The target was sporulation protein YabP from Eubacteriales.

Target sequence: MVDPKITNEAKASHNLILNNRKKADMTGVTDVDNFNEDYILLHTELGYMEIRGSSLRIVKLDVENKKLSVEGEIAAIIYDDKSAKKATKGFWGK

Starting nanobody, numbered sequentially along the chain: QVQLVESGGGLVQPGGSLRLSCVDSRSGISYVLINWYRQAPGKERELVAALIFDRRTNYADSVKGRFTISRDNAKNTVYLQMRDLKPEDTAVYYCNLIARSTGEPTPWGQGTQVTVSS

Structure prediction before any mutation:
Amino acid sequence: MVDPKITNEAKASHNLILNNRKKADMTGVTDVDNFNEDYILLHTELGYMEIRGSSLRIVKLDVENKKLSVEGEIAAIIYDDKSAKKATKGFWGK
Amino acid sequence: QVQLVESGGGLVQPGGSLRLSCVDSRSGISYVLINWYRQAPGKERELVAALIFDRRTNYADSVKGRFTISRDNAKNTVYLQMRDLKPEDTAVYYCNLIARSTGEPTPWGQGTQVTVSS
């Protein structure tokens, strides 16, 4: 038995663990662009990301290891590929 | 343990101004996130202002254009300048910081009371 060829697995550069929709622990976070209790906009190694919810707060921000943890009531986690970001308005940015 | 001391609160009439201070007795601390929170009686603590990496500012919608967060690195002091104060701004105000070295928020201090009343 045996086909042990697993040399092509890409090394993960951004991971997210969501616990009970109340805590999100992330790696590969490179910048925090916008932050309030209703939404958080992040730069990750895999692109832009938004967390939407209520009572959101950042409870860990480890710049050296690119880690971020958020607590609150988490309603959505949205990745925004970097296509036409030049639009002057977005549904979420309003 | 780290203890931050908030000060500068008081009683002020509507339309008035106050500048809150938050002092960390340690020197040479690099902060990646600086927050001001407030808590009114019977309400949950809410985020009022944030200073991210000493360059990006974010404010609650209810205070935009009236409040300004800033920092004086020489004095290791964080400020919240409040203008055009309204009765709805009445609350205990707290600062909460994340140092680069720990990556974690400081414990809550005692806060400083702001009361806006005619």

All structures and binding effects were predicted computationally rather than measured.

## Trial 1

The predicted affinity conferred by I52V+I98Y+P105Y fell far below that of the parent sequence, here the starting nanobody. Binder Ile52 had packed against target Val32 and Phe35, while Ile98 and Pro105 in CDR3 had rested on target Leu61 and Val59. The variant had no reliable pose, so no single mutation could be blamed.

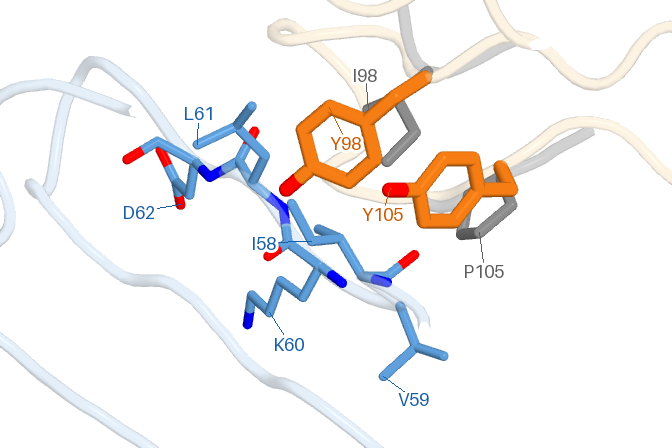
I98Y and P105Y overlaid on the parent pose near target Val59 and Leu61, with old side chains gray, new ones orange and target residues blue. Each close-up shows one of several predicted models, with close polar atoms joined by dashes; only those that persist from model to model count as bonds in the text.

## Trial 2

After N35K+A50H+I98L, predicted affinity was greatly reduced, and the binding geometry was uncertain. Binder Ala50 had packed against target Phe35, which Asn35 only grazed. Larger polar side chains may have suited this aromatic ring poorly, although reshaping binder Ile98 could also have mattered.

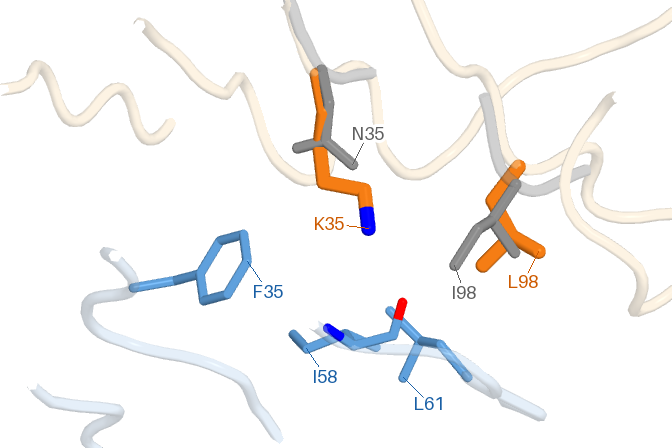
I98L and N35K overlaid on the parent pose near target Phe35, Ile58 and Leu61.

## Trial 3

V32I+L33V+G103Y probably made a much weaker binder, according to the prediction. In CDR1, Val32 had contacted target Leu61 and Val63, and Leu33 had contacted target Ile58. Gly103 in CDR3 had formed a backbone hydrogen bond with target Leu61. No dependable model emerged to show which contact suffered.

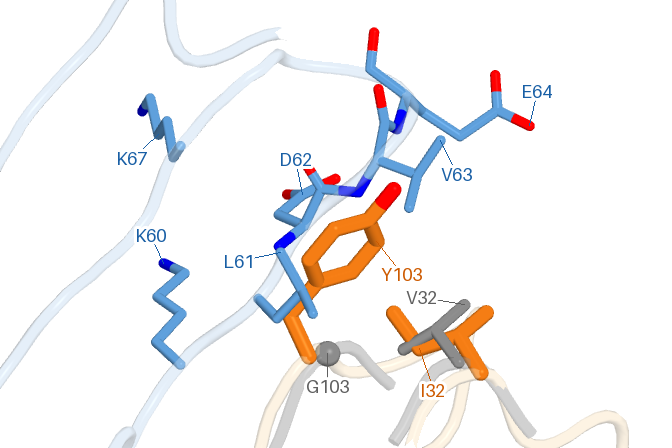
G103Y and V32I overlaid on the parent pose near target Leu61, Asp62 and Val63.

## Trial 4

When A50I+R56E+E104M was modeled, it appeared to impair binding severely, leaving no convincing pose. Arg56 in CDR2 had formed salt bridges with target Asp31 and Asp33 and a hydrogen bond to the target's Val32 backbone. Glutamate would have put like charges together, a plausible cause of the decline.

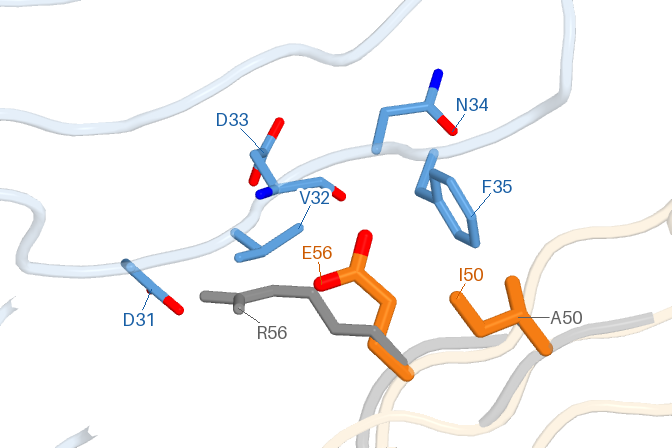
R56E and A50I overlaid on the parent pose near target Asp31, Asp33 and Phe35.

## Trial 5

The computed affinity conferred by R56H+G103W+E104F trailed far behind that of the parent sequence, and the pose was unresolved. Histidine, shorter than arginine and mostly neutral, was probably a poor partner for the target's aspartates. The adjacent aromatic rings in CDR3 may have added to the difficulty.

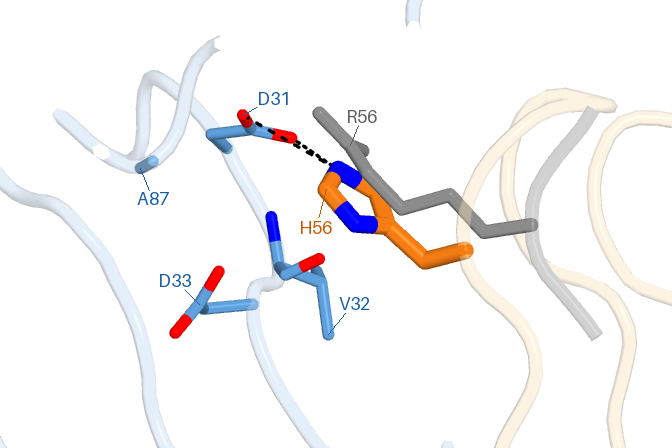
R56H near target Asp31, Val32 and Asp33.

## Trial 6

Following A50L+R56S+G103K, predicted affinity was reduced. Binder Leu50 still touched target Phe35, and Lys103 kept the backbone bond to target Leu61 while adding contact with Asp62. Ser56, however, made no lasting contact. The pose shifted, and binder Arg55, Asn58 and Leu47 lost contacts with target Asp31, Asn34 and Asn36, respectively. This suggested that Arg56 had helped anchor its neighbors.

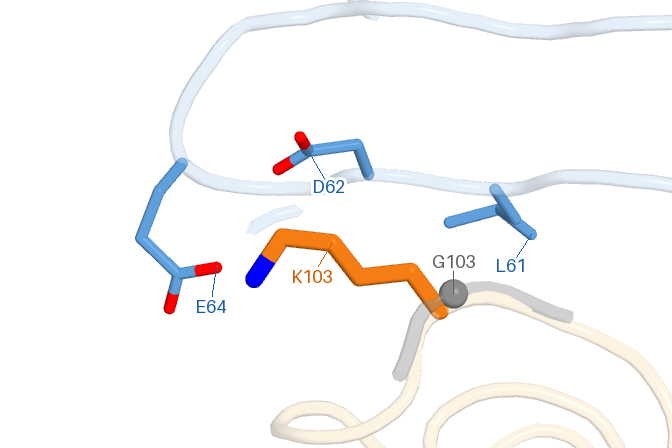
G103K near target Leu61, Asp62 and Glu64.

## Trial 7

V32F+L33V+N58Y was predicted to give a much poorer binder. It enlarged one CDR1 side chain, shortened the next, and replaced Asn58 in CDR2, which had lain against target Asn34. The rings may have been too bulky, but without a trustworthy pose this remained conjecture.

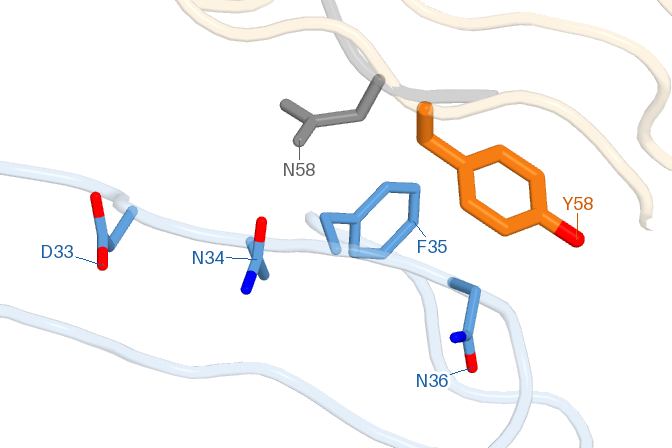
N58Y near target Asp33, Asn34 and Phe35.

## Trial 8

In the model, L33N+R56M+P105W appeared to weaken binding greatly, and no reliable complex formed. Binder Asn33 offered a polar group where leucine had met the nonpolar target Ile58. Met56 kept much of arginine's length but none of its charge, while Trp105 brought a large ring to the position facing target Val59.

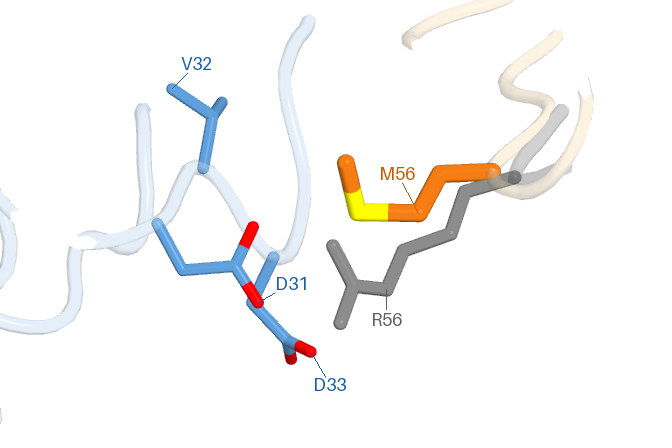
R56M overlaid on the parent pose near target Asp31, Val32 and Asp33.

## Trial 9

The predicted affinity conferred by S30T+E104T+P105L exceeded that of the parent sequence. Binder Leu105 kept proline's packing against target Val59 and added a backbone hydrogen bond to it. Proline lacks an amide hydrogen, so replacing it plausibly let CDR3 pair more fully with this target strand.

Binder Thr104 only brushed the target, and Thr30, like the serine before it, made no stable contact. Elsewhere, binder Ile98 gained packing against target Lys60, and Arg100 formed a salt bridge with target Glu64. All three mutations were carried forward as the new parent sequence.

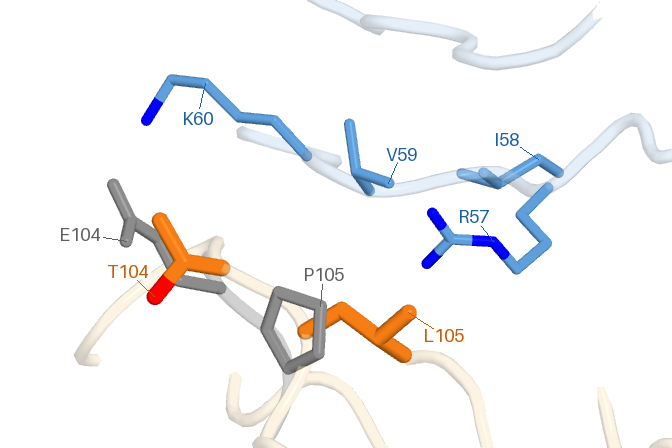
P105L and E104T near target Ile58, Val59 and Lys60.

## Trial 10

With L33V+A50M+F53L, computed affinity was sharply reduced. Binder Val33 touched target Leu61 instead of Phe35 and Ile58, while Met50 remained against Phe35. In CDR2, Leu53 only grazed the target, where phenylalanine had covered Val32, Leu61 and Val63. Binder Leu47 also lost target Asn36. Poorer packing across this largely nonpolar surface was a likely explanation.

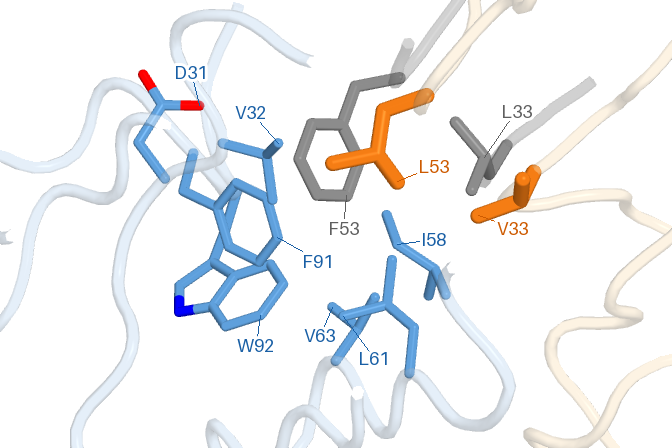
F53L and L33V near target Val32, Ile58, Leu61 and Val63.

## Trial 11

R56K+R100F+L105F probably yielded a far weaker binder, and its predicted placement was uncertain. Binder Lys56 preserved the positive charge but lacked arginine's broad hydrogen-bonding group. Phe100 could not form a salt bridge with target Glu64, and Phe105 again put a ring opposite target Val59. These effects could not be separated.

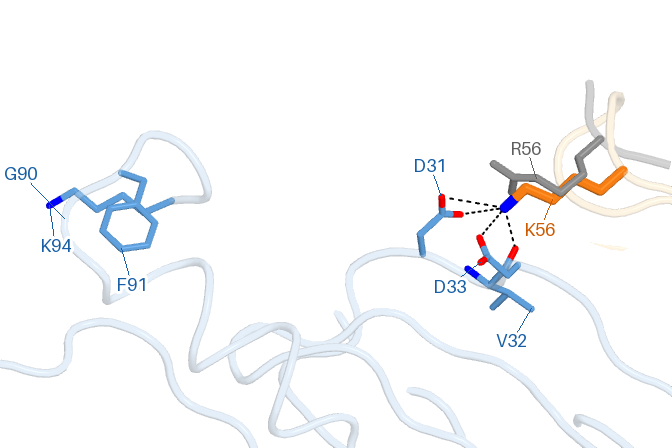
R56K near target Asp31, Val32 and Asp33.

## Trial 12

Modeling of F53Y+R100Y+G103D suggested that binding was essentially unaffected. Binder Tyr53 gave up phenylalanine's packing and only skimmed target Phe91 and Trp92. Tyr100 stayed against target Val63 and exchanged the Glu64 salt bridge for a hydrogen bond. Asp103 kept its backbone bond and added packing against target Lys60 and Asp62, despite sharing the latter's charge. Gains and losses may have balanced, and the parent sequence was retained.

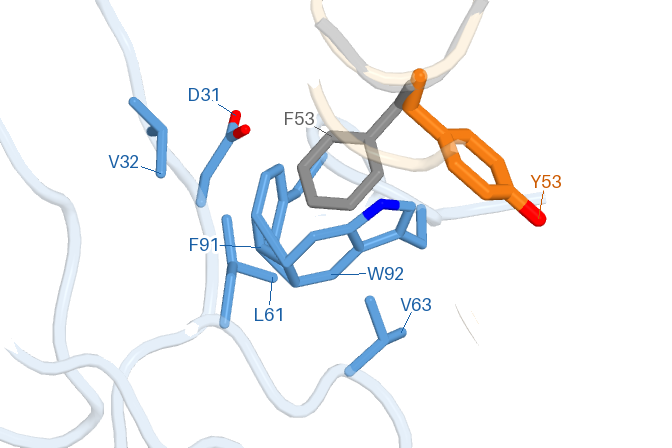
F53Y near target Val32, Leu61, Phe91 and Trp92.

## Trial 13

The affinity predicted for V32R+I52V+I98L lay far below that of the parent sequence, with no credible pose. Binder Arg32 brought a charge toward the nonpolar target Leu61 and Val63. The subtler mutations could also have mattered, since binder Ile52 had met target Val32 and Phe35, and Ile98 had spanned target Ile58, Lys60 and Leu61.

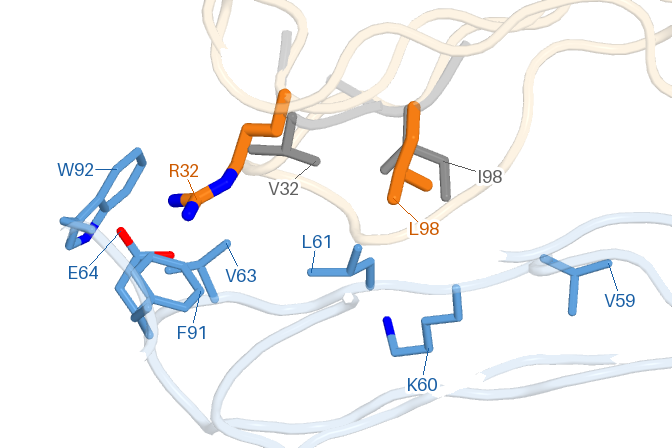
I98L and V32R overlaid on the parent pose near target Lys60, Leu61 and Val63.

## Trial 14

After N35M+G103V+L105I, predicted affinity was lower. Binder Met35 packed against target Phe35, but Val103 and Ile105 lost the backbone bonds to target Leu61 and Val59. Binder Arg56 and Arg100 gained hydrogen bonds to the target backbone, while packing by binder Val32, Leu33 and Phe53 was partly lost or rearranged. The gains apparently did not offset the loosened strand pairing.

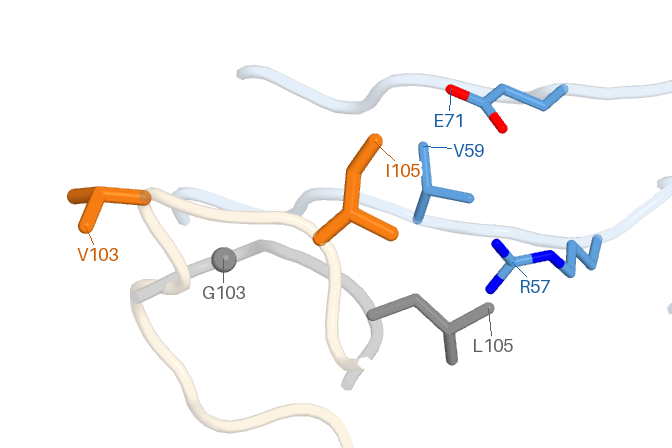
L105I and G103V near target Arg57 and Val59, with the old binder overlaid on the new pose.

## Trial 15

G103N+T104E+L105I probably made a stronger binder, according to the prediction. Binder Asn103 kept the backbone bond to target Leu61, and it packed against and hydrogen-bonded to Asp62, a natural partner for an amide. The restored Glu104 lay against target Lys60. Framework Trp108 gained contact with target Arg57, although binder Ile98 lost Ile58.

Binder Ile105 retained both its packing and its backbone bond with target Val59, so isoleucine alone had probably not broken the pairing in trial 14. This variant became the parent sequence.

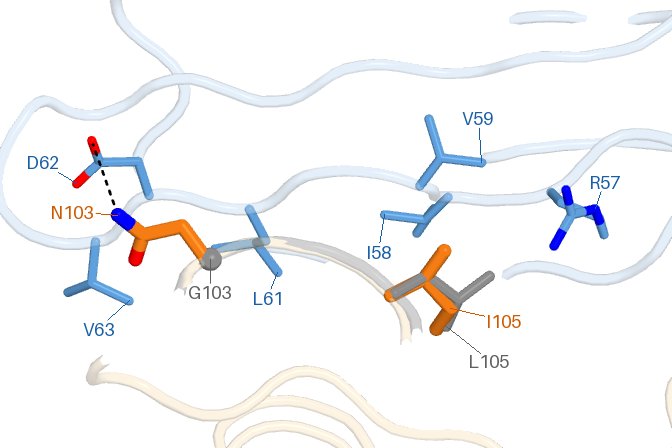
G103N and L105I near target Val59, Leu61 and Asp62.

## Trial 16

When modeled, L33G+A50V+R56L appeared to impair binding heavily and gave no settled pose. Binder Gly33 had no side chain to offer target Phe35 and Ile58, Val50 added bulk beside Phe35, and Leu56 could not pair with the target's aspartates. Any of these might have contributed.

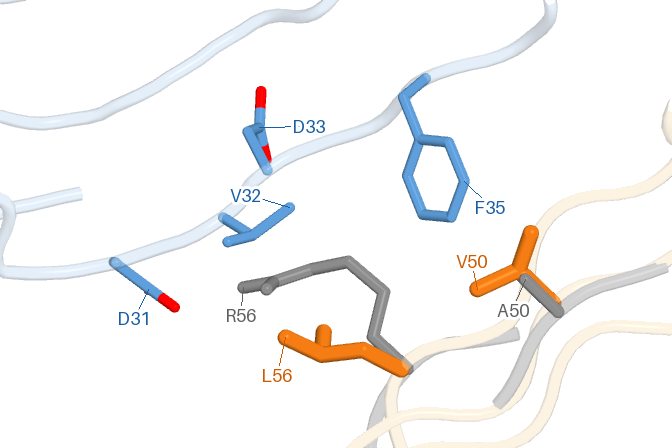
R56L and A50V overlaid on the parent pose near target Asp31, Asp33 and Phe35.

## Trial 17

The computed affinity conferred by R56Q+R100L+I105T fell far short of the parent sequence's. Binder Gln56 made only a hydrogen bond to the target's Asp33 backbone, and Leu100 touched target Val63 instead of pairing with Glu64. Thr105 preserved the contacts with target Val59, though binder Phe53 lost Leu61. The missing salt bridges were the likeliest cause, especially at position 56, since trial 12 had tolerated the loss of Arg100.

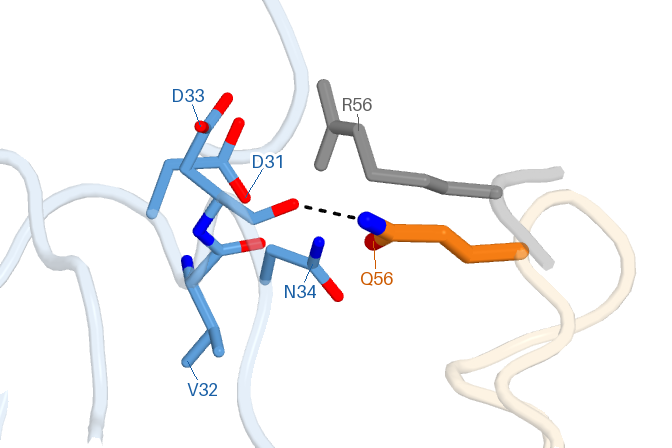
R56Q near target Asp31, Asp33 and Asn34.

## Trial 18

Following F53K+R100A+I105P, predicted affinity dropped steeply. Binder Lys53 formed a salt bridge with target Asp31 and touched Val63, but lost Val32 and Leu61. Ala100 made no persistent contact, and Ile98 lost target Lys60. Pro105 still packed against target Val59 but lacked the backbone bond, supporting the interpretation of trial 9.

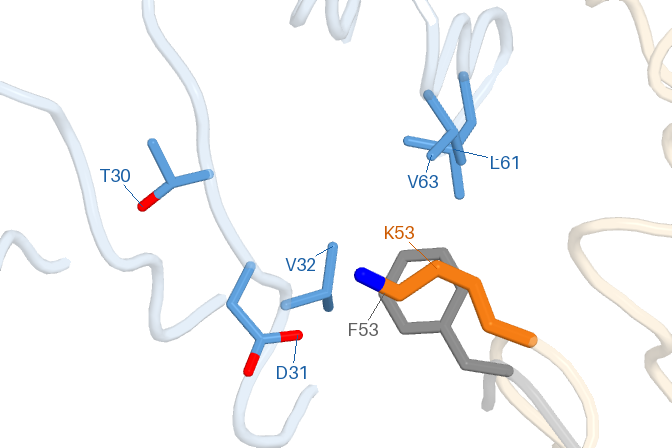
F53K near target Asp31, Val32, Leu61 and Val63.

## Trial 19

L33F+R56F+N103L was expected to give a much weaker binder. Binder Phe33 kept leucine's partners, but Phe56 left the target's aspartates for Asn34 and Phe35. Leu103 retained its backbone bond while losing the hydrogen bond to target Asp62. Binder Ile52 and Trp108 also lost target Phe35 and Arg57, respectively. Nonpolar packing apparently could not replace the polar interactions.

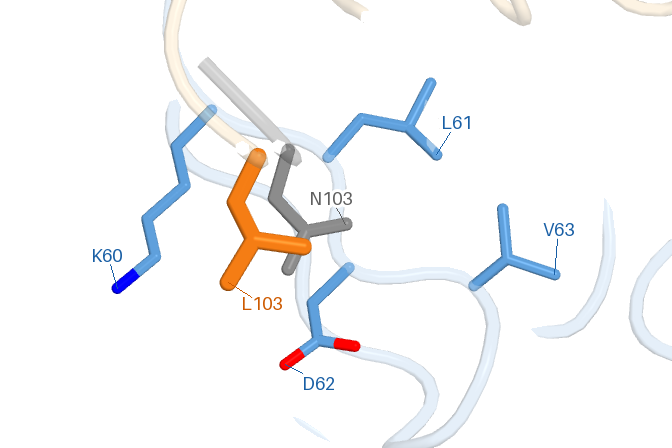
N103L near target Lys60, Leu61 and Asp62.

## What the predictions favored

The best design came from trial 15. It carried S30T+G103N+P105I relative to the starting nanobody and was predicted to bind far better, with a confidently modeled interface.

Final sequence: QVQLVESGGGLVQPGGSLRLSCVDSRSGITYVLINWYRQAPGKERELVAALIFDRRTNYADSVKGRFTISRDNAKNTVYLQMRDLKPEDTAVYYCNLIARSTNEITPWGQGTQVTVSS

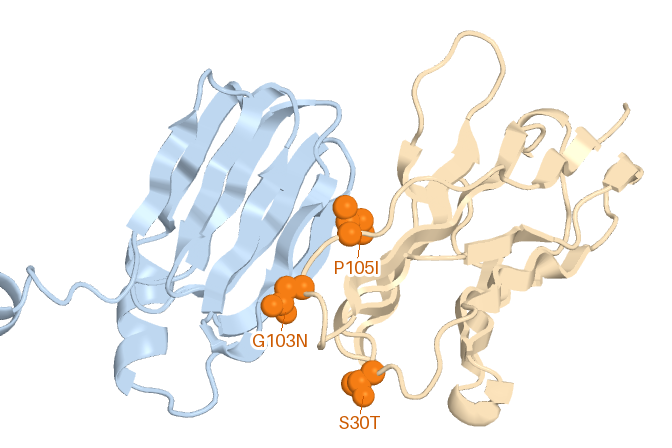
The whole final complex, with the target pale blue, the binder pale orange and side chains that differ from the start as orange spheres.

Because mutations were always tested in groups, the preferences at individual positions were inferences. At target Asp31 and Asp33, the predictions favored arginine at binder position 56, supported by Arg55. Every variant that replaced Arg56 fared worse, even with lysine.

The nonpolar surface of target Val32, Phe35, Ile58, Leu61 and Val63 was best served by the binder's original Val32, Leu33, Leu47, Ala50, Ile52, Phe53 and Ile98. Enlarging Ala50 or altering Val32, Leu33, Ile52 or Ile98 always accompanied a decline.

Along the target strand from Val59 to Asp62, the predictions favored backbone pairing with CDR3. This meant leucine or isoleucine at binder position 105 and a small polar residue at 103, preferably asparagine. Binder Arg100 complemented target Glu64, although tyrosine appeared tolerable there. The features to avoid were proline at 105, aromatic rings at 103 or 105, charges facing the nonpolar surface, and the loss of Arg56.